Mutating a minibinder against a DUF3942 family protein

The target was a DUF3942 family protein from Bacillaceae: MDYKEKFTERARTYLNRIPDDEVIKIWSTEISSYFTELRQKIGNVKDPTYQCNASTSRSYIKMGGLELRFQTNNDNSSEEKNTISVMKLENGVSESLDLLVAKNGVLYSETTDKAFHVSFIEEYLTDVFGELLSL

The starting design was a minibinder of 78 residues: STEADIAEFAAKINNPDARERAKAIRKTNALIRFHRRELRKKQAEKASGTGASDTGQIIETNQSYIARLQVVLAQLKQ

A model of the two together, with the target as the first chain:
Amino acid sequence: MDYKEKFTERARTYLNRIPDDEVIKIWSTEISSYFTELRQKIGNVKDPTYQCNASTSRSYIKMGGLELRFQTNNDNSSEEKNTISVMKLENGVSESLDLLVAKNGVLYSETTDKAFHVSFIEEYLTDVFGELLSL
Amino acid sequence: STEADIAEFAAKINNPDARERAKAIRKTNALIRFHRRELRKKQAEKASGTGASDTGQIIETNQSYIARLQVVLAQLKQ
């Protein structure tokens, strides 16, 4: 490919990049879809403490006194605007597993410095529930 | 490499920017979780007799990294 063609294509891609708030909307929707499917596959269970809920503002699964939570941060009073917090909660005590940051049309994982992918959710689930479920 | 990462995270201990320290804390915790998973896997291989000849060395290496990372984590949180 000619250098001028490559430069022009890359420049157009950059200049048309998705705004950070739209990156968050896209990925909060993708994450909520993941949890909706997870809830559907788990189905009805006997343990009344189990919860699995999905929304663009907050998606989470709670069982065995443990919770994995994705929290969309849209508060204008915070420097974490346009981020999604990934948290483990255990008996009301929270631990940050990751921070997903929208930048230049991409959602990045702060702990890995890589573009976020749904396979990251598998790793978070293993980090939170791996011992409980023998994963 | 974990050696390079330990040096990077340790360099943030006295960083005056609280956001940079919080980022280093998250990265340090993530690396501890990684080495705990590796340790558990190798311990299971050793217990079942399916591990390679270097399984014991790998166990010791992971234990050492976890301990060193926990020291850095405590210093970052001070």

The site on the target spanned strands, loops and a helix, and was rich in acidic side chains. The binder faced it with its second helix, where R19, R26, K27, R33 and R37 formed salt bridges, and K23 and A30 lay against the surface. All structures and binding outcomes described here were computed rather than measured. Each mutant was made from, and compared with, the best design up to that point, called the parent sequence.

Following K27→L and R37→L, the binder was predicted to bind more weakly. In the parent sequence, K27 had rested on target T111 and paired with target D113, while R37 had paired with target D127. The mutant could not be placed reliably on the target. Leucine cannot form a salt bridge, so lost charge pairing was a plausible cause, although the two mutations could not be judged separately.

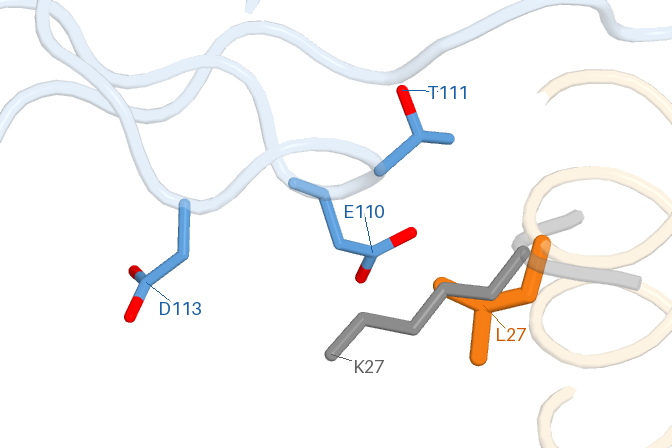
K27→L is shown near target E110, T111 and D113, with the old side chain in gray, the new one in orange and the target's residues in blue. In every panel, a dashed line is a polar contact in that particular model; the text goes by what most predictions agree on, which may be fewer bonds.

Computed binding strength for the mutant carrying K23→R and A30→P was far lower than for the parent sequence. K23 had lain against target E110 and A30 against target T111, and no dependable complex emerged after the change. Arginine kept the positive charge, whereas proline removed a backbone hydrogen bond donor within the helix. That made proline a natural suspect, without clearing the arginine.

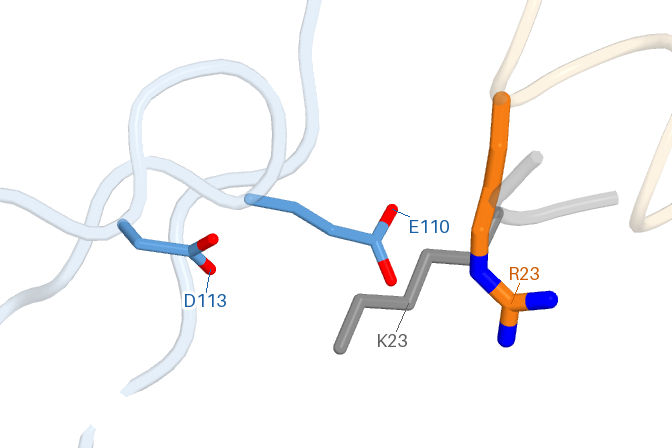
K23→R is shown beside target E110 and D113.

Together, K23→R and R26→K seemed to diminish predicted affinity greatly. Alongside the contact of K23 with target E110, R26 had bridged to that same glutamate and stretched across target S96, D98 and L99. The mutant's position was uncertain. Both mutations conserved charge, which suggested that side-chain shape or hydrogen bonding mattered at one or both positions.

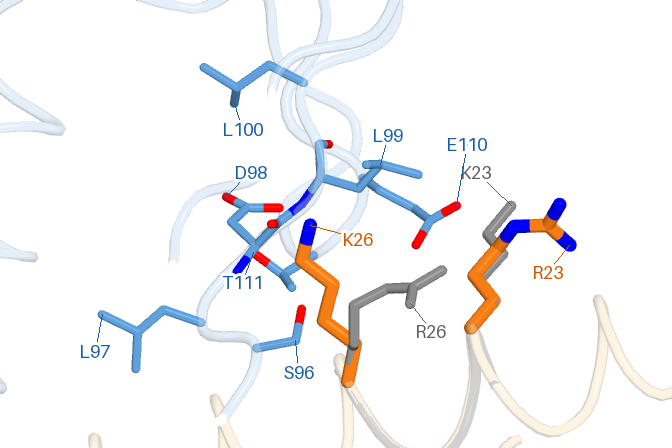
R26→K and K23→R are laid onto the parent's pose, near target S96, D98, L99 and E110.

With R37→P, the binder was expected to bind much more weakly. R37 had formed a salt bridge with target D127, and the mutant found no convincing arrangement on the site. Besides removing the charge, proline probably distorted the helix that held all the contacting side chains in register.

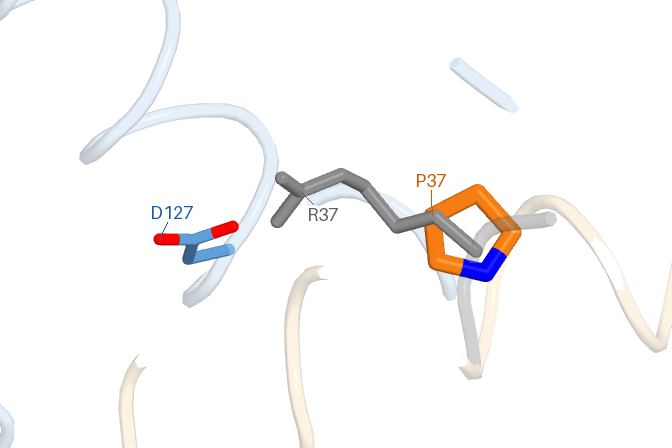
R37→P is shown with target D127.

Modelled binding for the R26→W mutant fell far below that of the parent sequence. Arginine had combined contact with target S96, D98 and L99 with a salt bridge to target E110. Tryptophan offered plenty of surface, but its rigid, neutral ring may have been a poor fit between acidic residues. There was no trustworthy complex in which to check this.

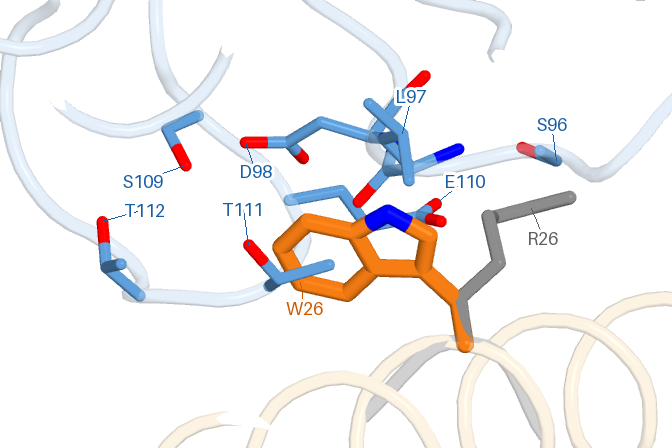
R26→W is overlaid on the parent's pose, among target S96, D98, E110 and T111.

R26→I appeared to diminish computed affinity, and again left the binding geometry unresolved. Isoleucine might seem a reasonable partner for target L99, but it is short, branched and unable to pair with target E110. Hydrophobic character alone was apparently no substitute for the reach and charge of arginine.

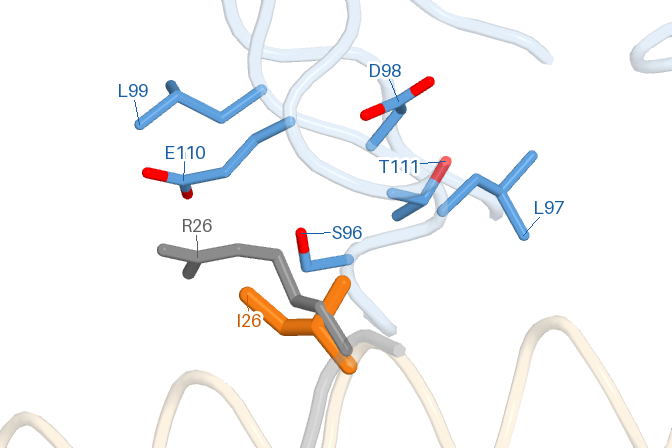
R26→I is shown among target S96, D98, L99 and E110.

After R33→H, weaker binding was predicted. R33 had bridged target E95 and D127, lain against L97 and D127, and donated a hydrogen bond to the backbone of target L97. The mutant's contacts could not be established. Histidine, being shorter and mostly neutral, was unlikely to span the target's strand and helix in the same way.

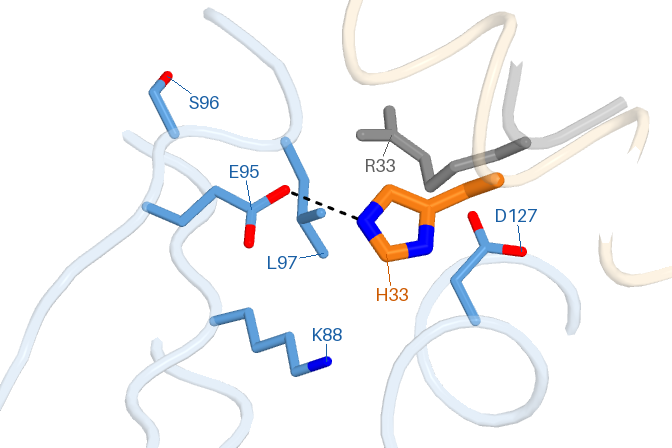
R33→H is shown with target E95, L97 and D127.

Predicted binding strength for the K27→N and R37→K mutant was much lower than for the parent sequence, and its placement was unreliable. Asparagine could not preserve the salt bridge from position 27 to target D113. Lysine at position 37 could in principle still pair with target D127, though with different geometry. Either mutation might have contributed.

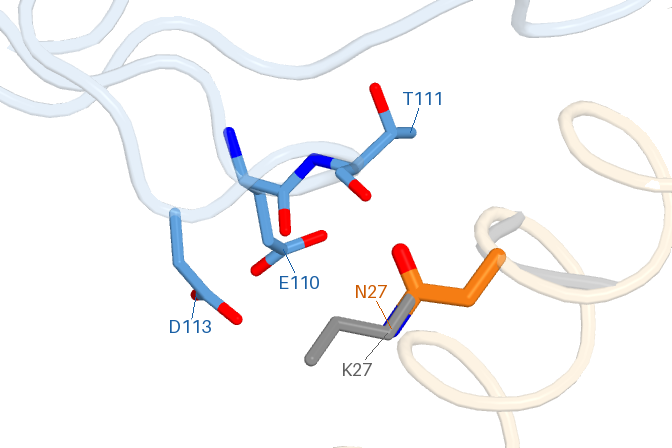
K27→N is laid onto the parent's pose, beside target E110, T111 and D113.

A30→R seemed to enhance modelled affinity. Alanine had touched only target T111. Arginine kept that contact, extended to target T112 and formed a salt bridge with target E123, so the gain plausibly came from reaching a carboxylate beyond the range of alanine. Elsewhere, binder K23 gained a salt bridge to target D113, and binder R40 settled against target E131. This mutant became the parent sequence.

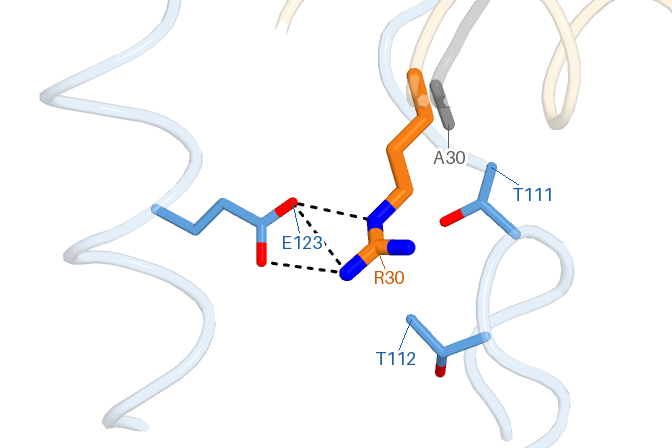
A30→R is shown with target T111, T112 and E123.

Following N15→S, the binder was predicted to bind about as strongly as before. Position 15 sat in a binder loop, and neither side chain made lasting contact with the target. Exchanging small polar residues there apparently mattered little, and N15 was retained.

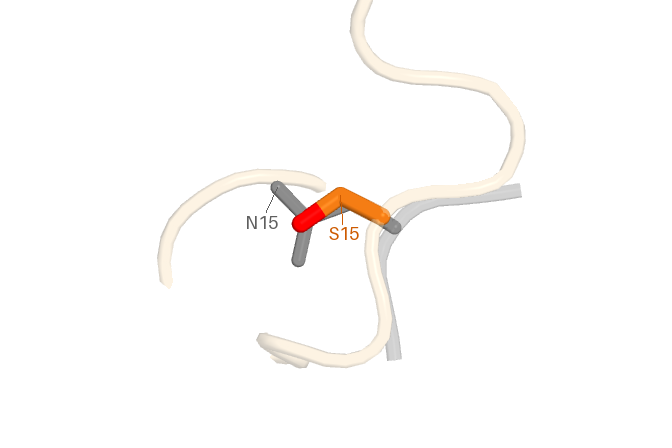
N15→S is shown with no target residue close enough to draw.

Computed binding for the R19→K mutant was roughly level with the parent sequence. In that parent, R19 had paired with target E110, while the lysine instead lay against target E80 and formed a salt bridge there. One acidic partner seemed to have been traded for another of similar value. The mutation was not carried forward.

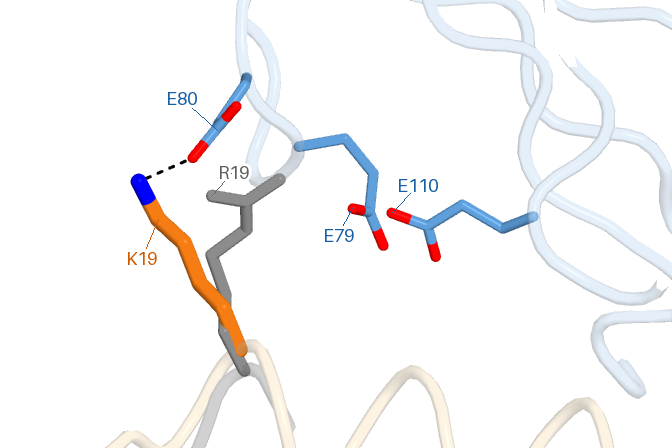
R19→K is shown near target E79, E80 and E110.

K23→H sharply diminished predicted affinity. Lysine had run alongside target E110 and paired with target D113, whereas the mutant had no well-defined position on the site. A short, largely uncharged ring probably served these two acidic residues less well than a flexible, positively charged chain.

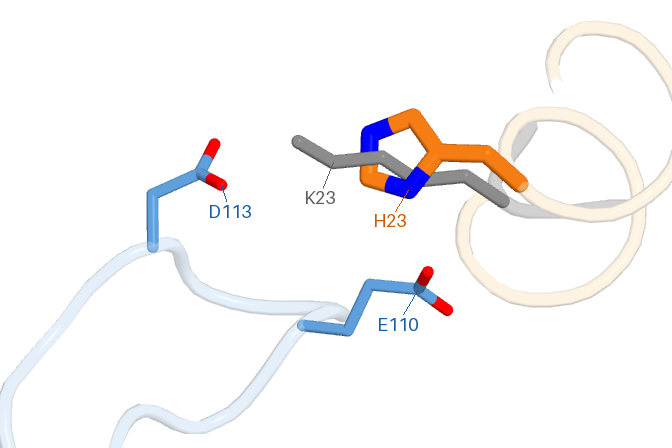
K23→H is shown beside target E110 and D113.

With K27→N alone, the binder was expected to bind far more weakly. Asparagine formed a hydrogen bond to the backbone of target T111, but gave up the lysine's packing on T111 and its salt bridge to target D113. The effects spread along the helix. Binder R26 left target L99, touched L97 and hydrogen-bonded to T111, while binder R33 lost both its packing and its backbone hydrogen bond with target L97. The new contacts evidently did not compensate, and K27 may have helped to seat the whole helix.

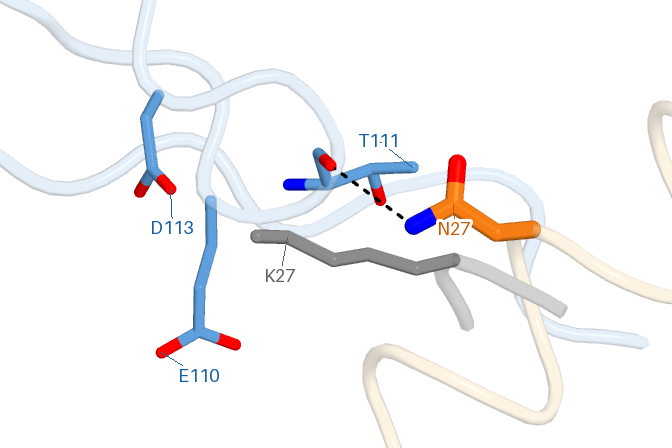
K27→N is shown with target E110, T111 and D113.

Modelled binding strength for the R30→G mutant was far lower than for the parent sequence, with no credible complex to inspect. Glycine had no side chain to replace the contacts with target T111 and T112 or the salt bridge to target E123. Its flexibility may also have loosened the helix in the middle of the interface.

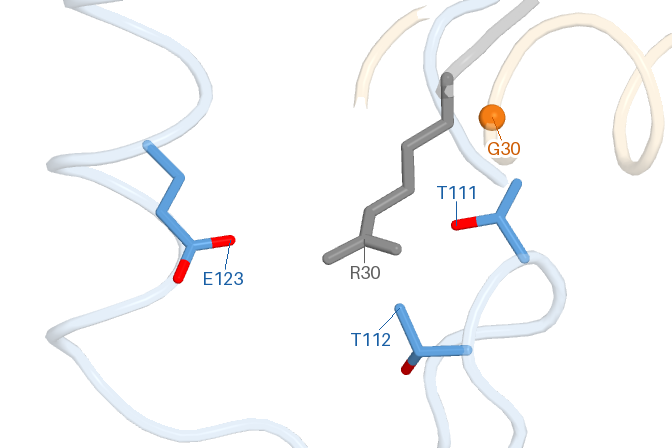
R30→G is shown near target T111, T112 and E123.

N29→S with R33→A seemed to reduce computed affinity severely, and the mutant could not be positioned with confidence. N29 had only grazed target E95, whereas R33 had engaged target E95, L97 and D127. Losing the arginine was the likelier cause, in keeping with the earlier histidine mutant, although serine was not tested alone.

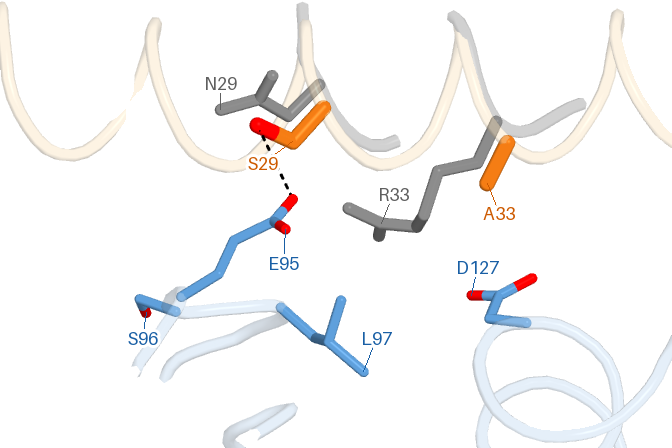
R33→A and N29→S are shown with target E95, S96, L97 and D127.

Following N29→R, the binder was predicted to bind more weakly. The arginine turned a glancing contact with target E95 into closer packing, but formed no salt bridge, and binder R40 lost its contact with target E131. These changes did not fully explain the decline. Simply placing a positive charge beside a glutamate had not been enough.

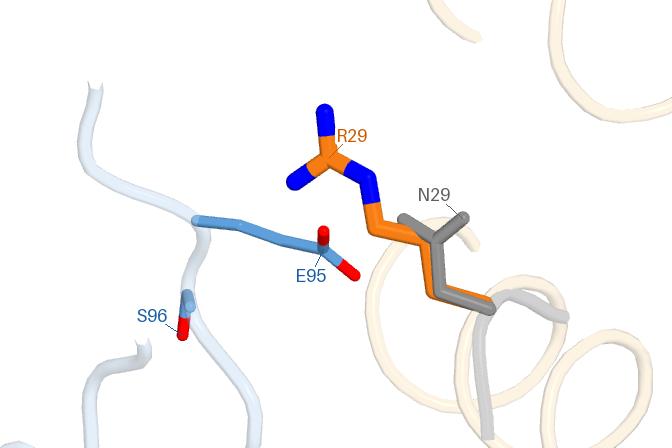
N29→R is shown beside target E95 and S96.

Predicted binding strength for the F34→R and R37→Y mutant was far higher than for the parent sequence. F34 had made no persistent contact, but R34 lay against target E123 and formed salt bridges with both E123 and D127. Y37 gave up the old bridge to target D127 and rested on target T126. Further along, binder R40 and K41 both gained hydrogen bonds to the backbone of target L135. One reading was that R34 took over the charge pairing and freed position 37 for aromatic packing, but neither mutation was isolated. Both were carried into the new parent sequence.

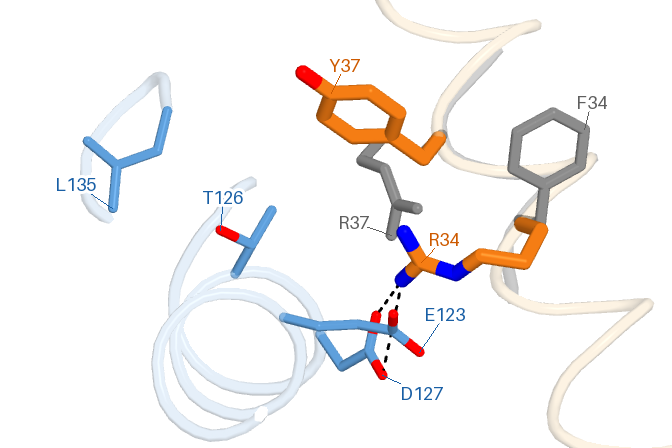
R37→Y and F34→R are shown with target E123, T126, D127 and L135.

N29→G appeared to enhance computed affinity. Neither the asparagine in this parent nor the glycine touched the target consistently, so the contacts did not explain the gain. Glycine usually costs a helix some stability, but removing a side chain here may have eased the fit of its neighbours. The mutation joined the parent sequence.

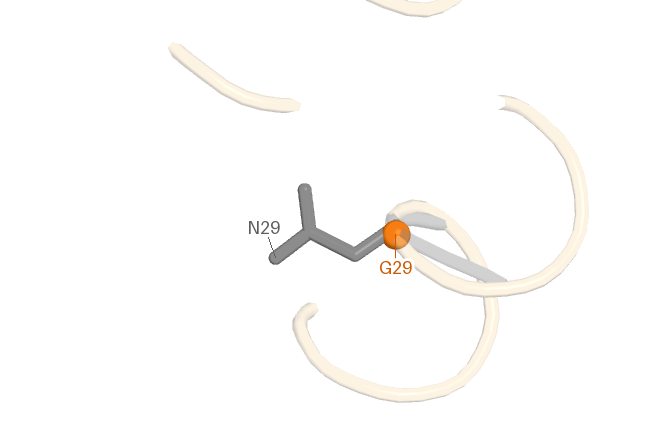
N29→G is shown with no target residue near enough to include.

After R30→K and R33→E, much weaker binding was predicted, and no reliable bound arrangement was found. R30 had contacted target T111, T112 and E123, and lysine at least preserved its charge. Glutamate at position 33, however, put a negative charge where arginine had bridged target E95 and D127. Repulsion was a likely contributor, though the share due to each mutation remained unknown.

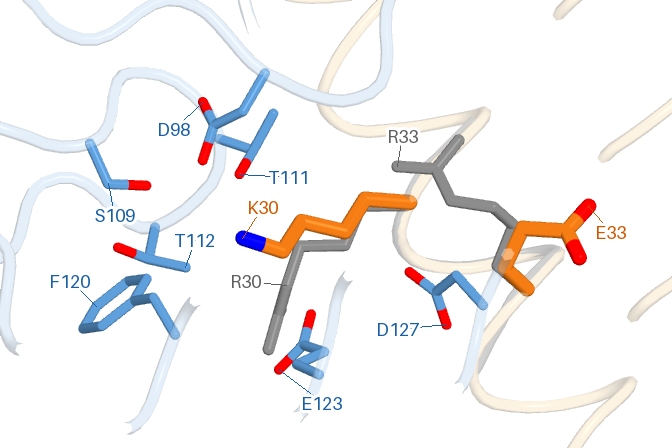
R33→E and R30→K are overlaid on the parent's pose, near target T111, T112, E123 and D127.

The best design overall carried N29→G, A30→R, F34→R and R37→Y. It had a confidently modelled interface and was predicted to bind far more strongly than the starting design.

Its sequence was: STEADIAEFAAKINNPDARERAKAIRKTGRLIRRHRYELRKKQAEKASGTGASDTGQIIETNQSYIARLQVVLAQLKQ

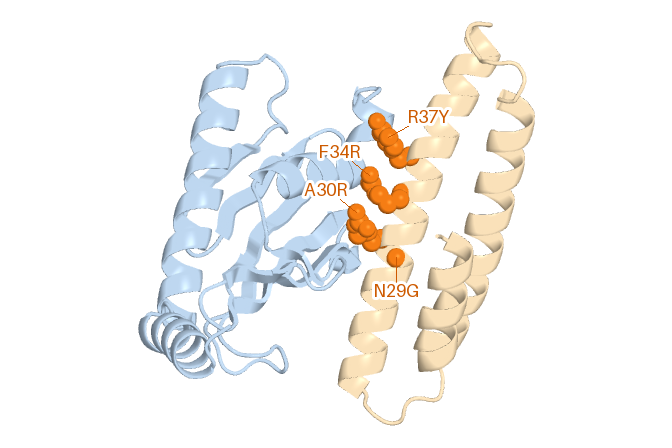
The whole final complex is shown with the target in pale blue, the binder in pale orange and the side chains that differ from the start as orange spheres.

For this target, the predictions favored an unbroken helix presenting long, positively charged side chains to particular acidic partners. Binder arginines carried the centre of the final interface: R26 paired with target E79 and E110 while lying across D98 and L99, R30 reached target E123, and R33 linked target E95, D127 and the L97 backbone. Lysine suited binder position 23, against target E110, and position 27, against target T111 and D113. Further along, the favored combination was R34 facing target E123 and D127 with Y37 on target T126, while binder R40 and K41 held the backbone of target L135.

Binder position 19 accepted lysine or arginine, loop position 15 tolerated serine, and position 29 did best with glycine among the residues tried. The predictions argued against proline in the contact helix, arginine at position 29, and neutral or acidic replacements for the central basic residues. Even exchanges between lysine and arginine called for caution there, since the reach and shape of a side chain appeared to matter along with its charge.